# Design review: a nanobody against a bacterial DUF721 domain-containing protein

The starting design was a 124-residue nanobody (VHH), modelled with all three CDR loops and part of its framework against a largely helical surface of a bacterial DUF721 domain-containing protein. All structures and binding effects here were computed, and none was measured experimentally.

Target sequence: MPKPTPMKPTPVHKAVEALLRDKKYQKGLRLALIEERWAEIVGEQIAKYAHVQGLEKGRLLIQCDHDVWRATLHHTKPELLGRIEQVVGKGIVKEIFLN

Starting nanobody: QVQLVESGGGLVQAGDSLRVSCAGSGFISNFLYMGWFRQAPGKEREFVASILNSGSTYYADSVRGRFTISRDNAESMMYLQMNSLKPEDTAVYYCAAFQGFGVAAGGPPGGLYWGQGTQVTVSS

Residues were numbered sequentially along each chain, without an antibody numbering scheme.

In CDR1, Leu32 and Tyr33 lay along the target's helical stretch from Thr72 to Glu79. Binder Tyr33, Phe47, Ser50 and Tyr58 surrounded target His75, while framework residues Phe37, Arg45 and Trp114 covered target Val68. From CDR3, Phe101 reached among target Val42, Leu73, Thr76, Glu79, Leu80 and Arg83, and binder Leu112 met target Gln45 and Trp69.

A script chose the replacements, each made in the nanobody on the best design so far, called the current lead.

## Round 1: p.Phe101Met

The p.Phe101Met variant's affinity was estimated to be far lower than that of the starting design. The CDR3 phenylalanine had occupied a largely nonpolar site around target Val42, Leu73 and Leu80. Flexible methionine may have filled it less well than a flat ring, but the variant could not be placed reliably, leaving its contacts unknown.

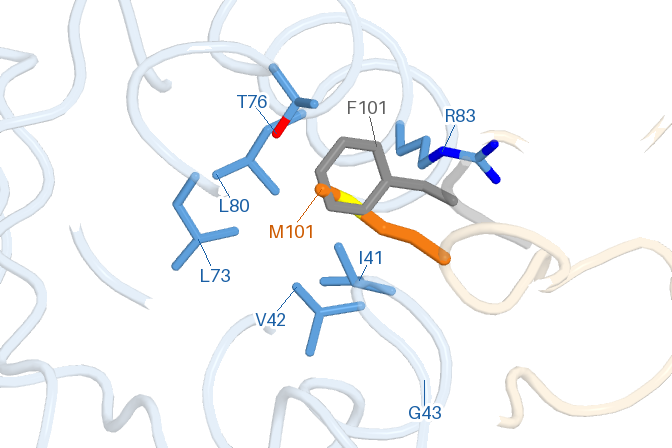
The p.Phe101Met site, with the old side chain gray, the new one orange and target residues, including Val42, Leu73, Leu80 and Arg83, blue. These views use one predicted model apiece and draw its polar contacts as dashes; the discussion ignores those that don't recur across predictions.

## Round 2: p.Leu32Ile

The p.Leu32Ile replacement made predicted binding weaker. Both side chains rested against target Thr76 and Glu79, so the contacts did not explain the loss. Isoleucine branches closer to the backbone, which may have suited CDR1 less well. The starting design remained the current lead.

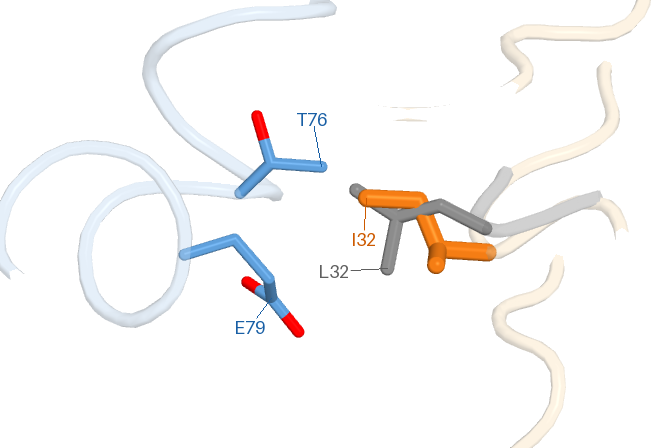
The p.Leu32Ile site beside target Thr76 and Glu79.

## Round 3: p.Tyr58Arg

With p.Tyr58Arg in place, modelled binding rose, and the variant became the current lead. The CDR2 tyrosine had leaned on target His75, whereas arginine lay against both His74 and His75 and hydrogen-bonded to His74.

The surroundings shifted too. Target His75 gained contact with binder Leu52 and hydrogen bonds to Ser56, while losing its hydrogen bond to binder Tyr33 and its contact with Phe47. Removing the aromatic ring may have let CDR2 settle more favorably around this histidine.

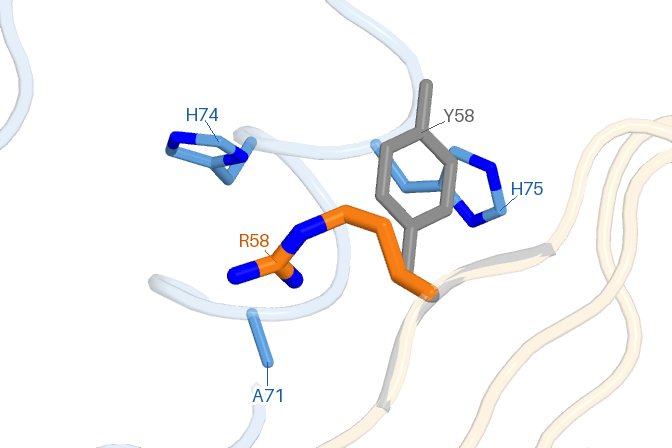
The p.Tyr58Arg site with target Ala71, His74 and His75, the old binder overlaid on the new pose.

## Round 4: p.Gly102Tyr

Mutant p.Gly102Tyr preserved predicted binding and was not carried forward. The CDR3 glycine had only grazed target Ile41 and Arg83. Tyrosine reached target Gln86 and hydrogen-bonded to the backbone of Gly82 and Arg83, while binder Phe98 lost contact with target Trp69. The added contacts brought no clear net benefit.

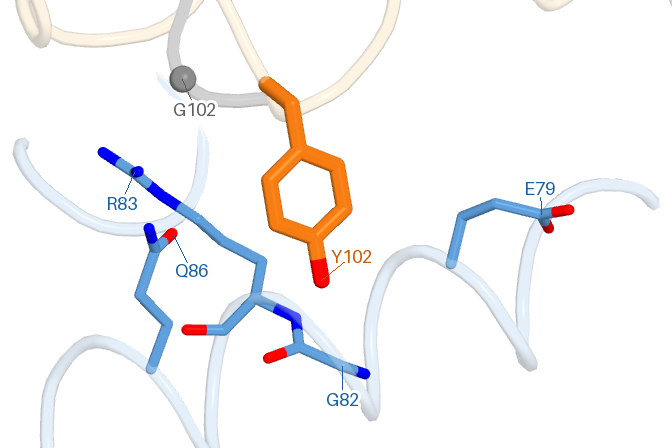
The p.Gly102Tyr site with target Glu79, Gly82, Arg83 and Gln86.

## Round 5: p.Leu112Tyr

The p.Leu112Tyr variant's affinity was estimated to be higher than that of the current lead, and the replacement was kept alongside Arg58. Like leucine, the CDR3 tyrosine lay against target Trp69, but it also contacted and hydrogen-bonded to Thr72, with a backbone hydrogen bond to Gln45. A ring tipped with a hydroxyl plausibly suited this mixed aromatic and polar patch.

Elsewhere, binder Phe101 and Gly107 gained backbone hydrogen bonds to target Arg83, and binder Pro109 reached target Glu40, although binder Phe98 left target Trp69 and Thr72. Some of the gain may therefore have come from the loop resettling.

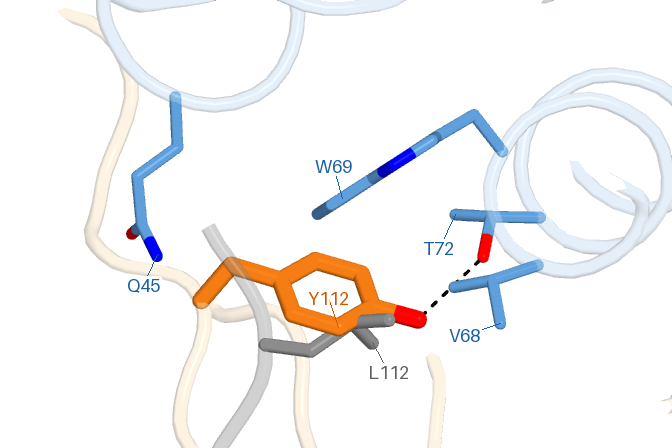
The p.Leu112Tyr site with target Gln45, Val68, Trp69 and Thr72.

## Round 6: p.Thr57Tyr

The p.Thr57Tyr replacement made no appreciable difference to computed binding. Either residue only brushed target His75, so the larger ring found no new surface from this CDR2 position, and threonine stayed.

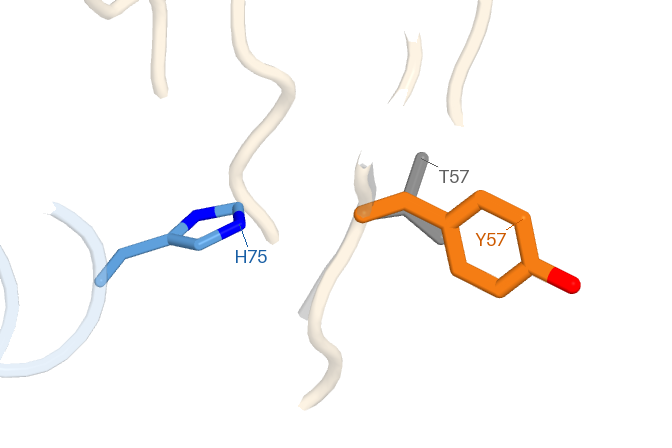
The p.Thr57Tyr site near target His75.

## Round 7: p.Gly111Asp

With p.Gly111Asp in place, predicted binding stayed level. Like glycine, aspartate made only marginal contact with target Gln45, and its charge found no partner on the target. Elsewhere in CDR3, Val103 gained a backbone hydrogen bond to target Gln86, but the current lead stood.

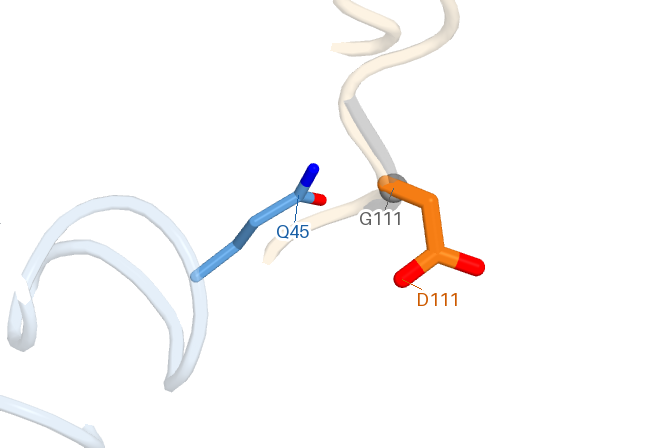
The p.Gly111Asp site near target Gln45.

## Round 8: p.Ala105Thr

Mutant p.Ala105Thr was predicted to preserve binding and was set aside. Neither CDR3 residue touched the target consistently. Binder Val103 gained a backbone hydrogen bond to target Gln86, while binder Arg58 lost its hydrogen bond to target His74, and binder Gly107 and Pro109 lost interactions with target Arg83. These shifts may have cancelled out or simply mattered little.

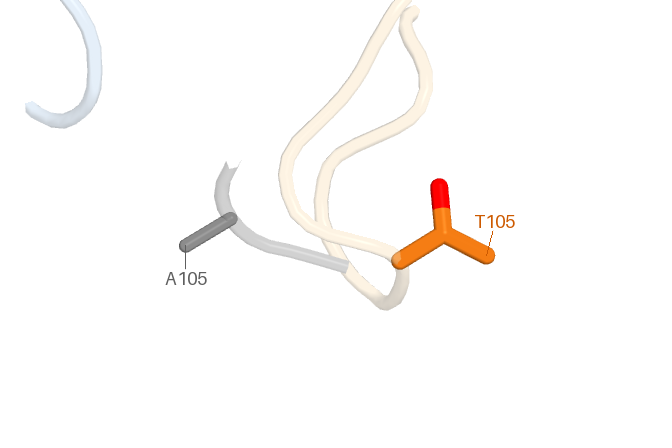
The p.Ala105Thr site, with the old binder overlaid on the new pose and no target residue close enough to draw.

## Round 9: p.Arg58Thr

The p.Arg58Thr variant's affinity was estimated to be close to that of the current lead, which retained arginine. Threonine still met target His75 but gave up His74, including the hydrogen bond. That bond thus appeared dispensable, at least with binder Tyr112 present, and the gain in round 3 may have owed more to removing tyrosine than to adding arginine.

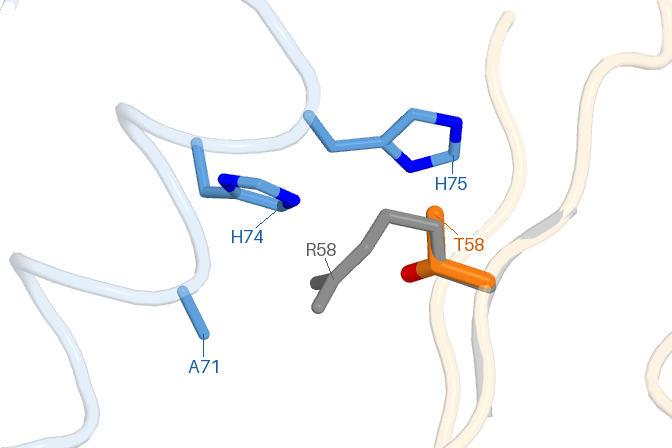
The p.Arg58Thr site with target Ala71, His74 and His75.

## Round 10: p.Tyr33Lys

The p.Tyr33Lys replacement made predicted binding far weaker and was dropped. The CDR1 tyrosine had spanned target Thr72, His75 and Thr76, whereas the lysine variant yielded no dependable model of the complex. A flexible, charged chain was probably a poor substitute for a broad ring at this central position.

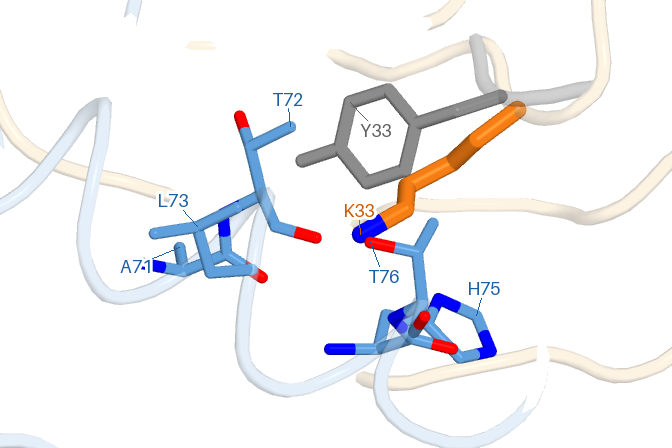
The p.Tyr33Lys site with target Thr72, His75, Thr76 and their neighbors, the variant overlaid on the earlier design's pose.

## Round 11: p.Phe101His

With p.Phe101His in place, modelled binding fell sharply, so phenylalanine stayed. Histidine lost the contacts with target Val42, Leu73, Thr76, Glu79 and Leu80 and merely skimmed Arg83. Binder Gly107 and Pro109 also lost interactions, and the return of binder Phe98 to target Thr72 did not compensate. Together with the methionine result, this suggested that the site needed both ring shape and nonpolar character.

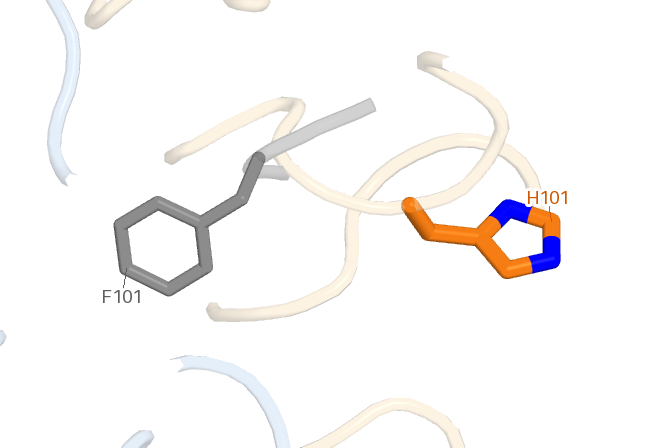
The p.Phe101His site, with the old binder overlaid on the new pose and no target residue near enough to show.

## Round 12: p.Thr57Ser

Mutant p.Thr57Ser preserved computed binding and was not adopted. Serine, like threonine, sat at the fringe of target His75. With larger and smaller residues both tolerated, this side chain seemed to contribute little.

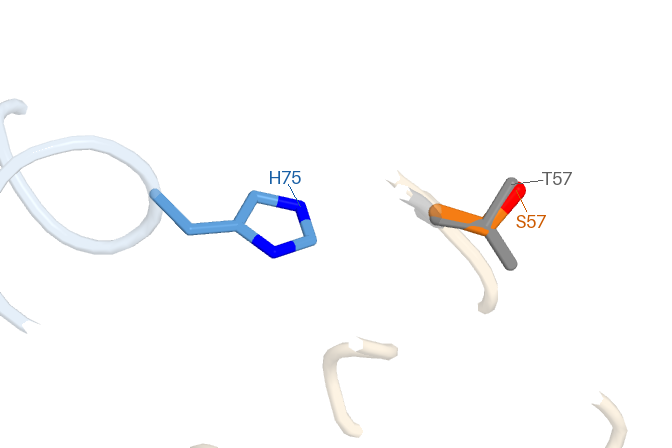
The p.Thr57Ser site near target His75.

## Round 13: p.Ser56His

The p.Ser56His variant's affinity was estimated to be near that of the current lead, which kept serine. Histidine reproduced serine's hydrogen bonding to target His75, including the backbone interaction. Both residues can donate or accept hydrogen bonds, which may explain why CDR2 tolerated the exchange.

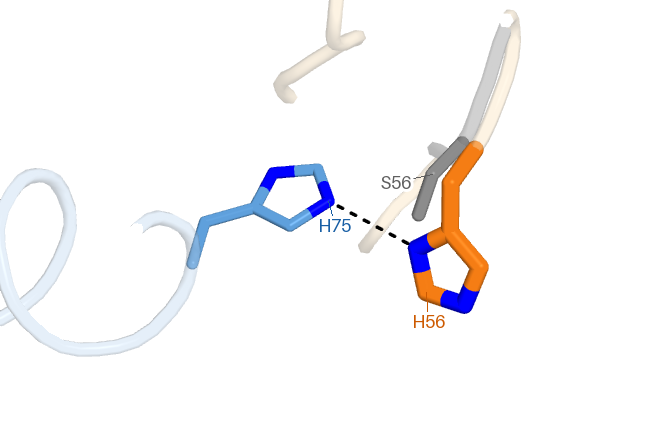
The p.Ser56His site beside target His75.

## Round 14: p.Pro109Ala

The p.Pro109Ala replacement left predicted binding essentially no different, and proline stayed. The CDR3 proline had covered target Glu40, Val42, Gly43 and Arg83, while alanine reached only Val42. The wider footprint apparently added little.

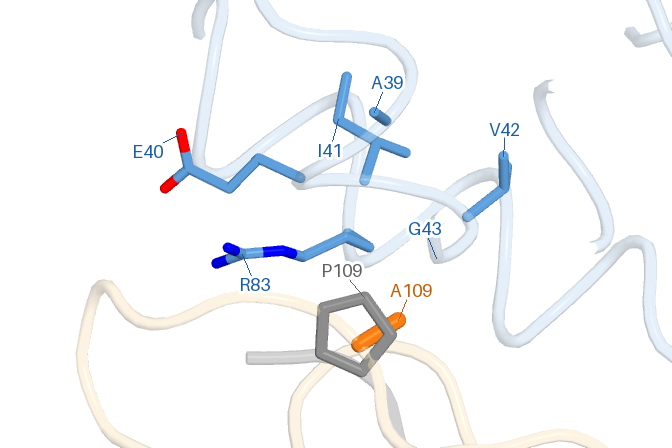
The p.Pro109Ala site with target Ala39 through Gly43 and Arg83.

## Round 15: p.Ser50Glu

With p.Ser50Glu in place, predicted binding fell steeply, and the variant was discarded. Glutamate kept serine's hydrogen bond to target His75 and also pressed against that residue, and binder Phe37 gained contact with target Ala71. However, His75 lost its contact with binder Tyr33 and its backbone hydrogen bond with Ser56, and binder Arg58 lost its hydrogen bond to target His74. The longer, charged side chain in CDR2 probably crowded the arrangement around His75.

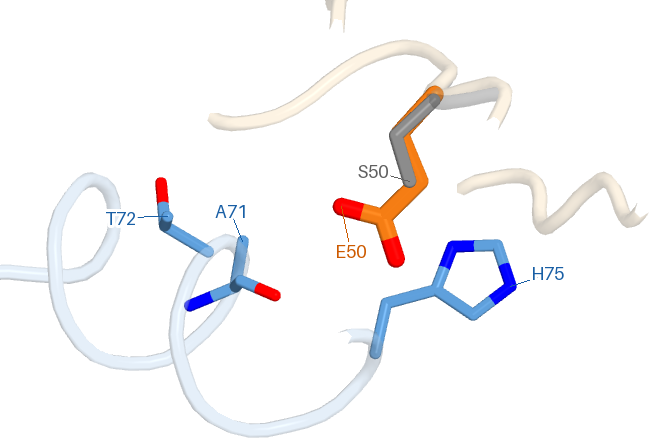
The p.Ser50Glu site with target Ala71, Thr72 and His75.

## Round 16: p.Ala104Val

Mutant p.Ala104Val preserved modelled binding and was not retained. Neither residue made lasting contact with the target from this part of CDR3, so the extra nonpolar bulk apparently went unused.

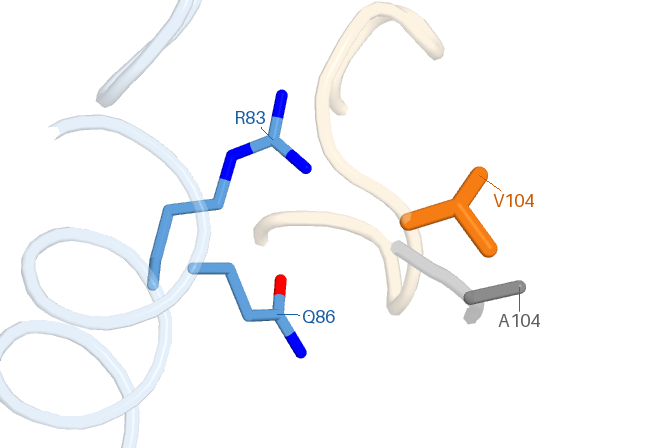
The p.Ala104Val site with target Arg83 and Gln86.

## Round 17: p.Tyr112Asn

The p.Tyr112Asn variant's affinity was estimated to be lower than that of the current lead, so tyrosine stayed. Asparagine kept contact with target Trp69 and the backbone hydrogen bond to Gln45, and added packing and hydrogen bonding with Gln45. It no longer reached target Thr72, however. Binder Phe98 moved onto that threonine and binder Phe37 met target Ala71, but these gains seemingly could not replace a large ring bridging target Trp69 and Thr72.

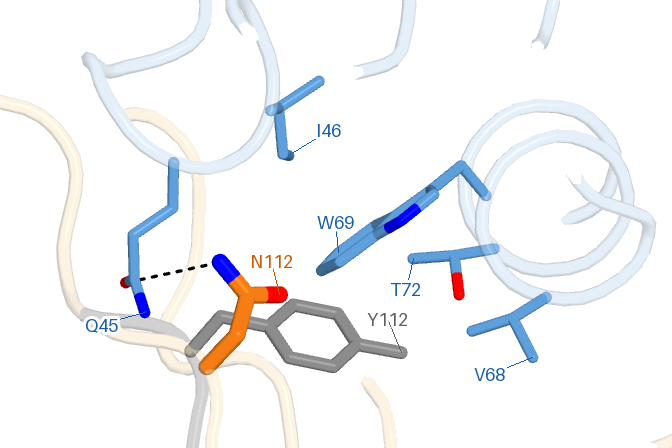
The p.Tyr112Asn site with target Gln45, Ile46, Val68, Trp69 and Thr72.

## The resulting design

The best design overall carried p.Tyr58Arg and p.Leu112Tyr. It was predicted to bind far better than the starting nanobody, and its interface was modelled with confidence.

Final nanobody: QVQLVESGGGLVQAGDSLRVSCAGSGFISNFLYMGWFRQAPGKEREFVASILNSGSTRYADSVRGRFTISRDNAESMMYLQMNSLKPEDTAVYYCAAFQGFGVAAGGPPGGYYWGQGTQVTVSS

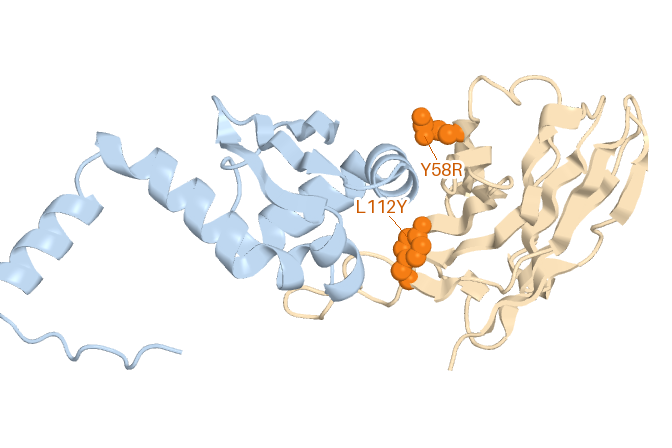
The whole final complex, with the target pale blue, the binder pale orange and the side chains from p.Tyr58Arg and p.Leu112Tyr as orange spheres.

## What the target wanted from a binder

The predictions favored aromatic side chains at three binder positions. Phe101 supplied a nonpolar ring among target Val42, Leu73 and Leu80, and Tyr33 covered target Thr72, His75 and Thr76. Tyr112 linked target Trp69 and Thr72, outperforming both leucine and asparagine.

Around target His75, the models favored small, polar serine at binder position 50 and accepted either serine or histidine as a hydrogen-bonding partner at 56. At binder position 58, arginine did better than tyrosine, and threonine later did about as well as arginine. The framework residues facing target Asp67, Val68 and Ala71 were never varied, so their importance remained untested.

The predictions argued most strongly against methionine or histidine at binder position 101, lysine at 33 and glutamate at 50, and also against isoleucine in place of Leu32. The replacements tried at binder positions 57, 102, 104, 105, 109 and 111 made little difference. Overall, predicted binding appeared to depend more on fitting the aromatic residues and leaving room around target His75 than on adding contacts at the rim.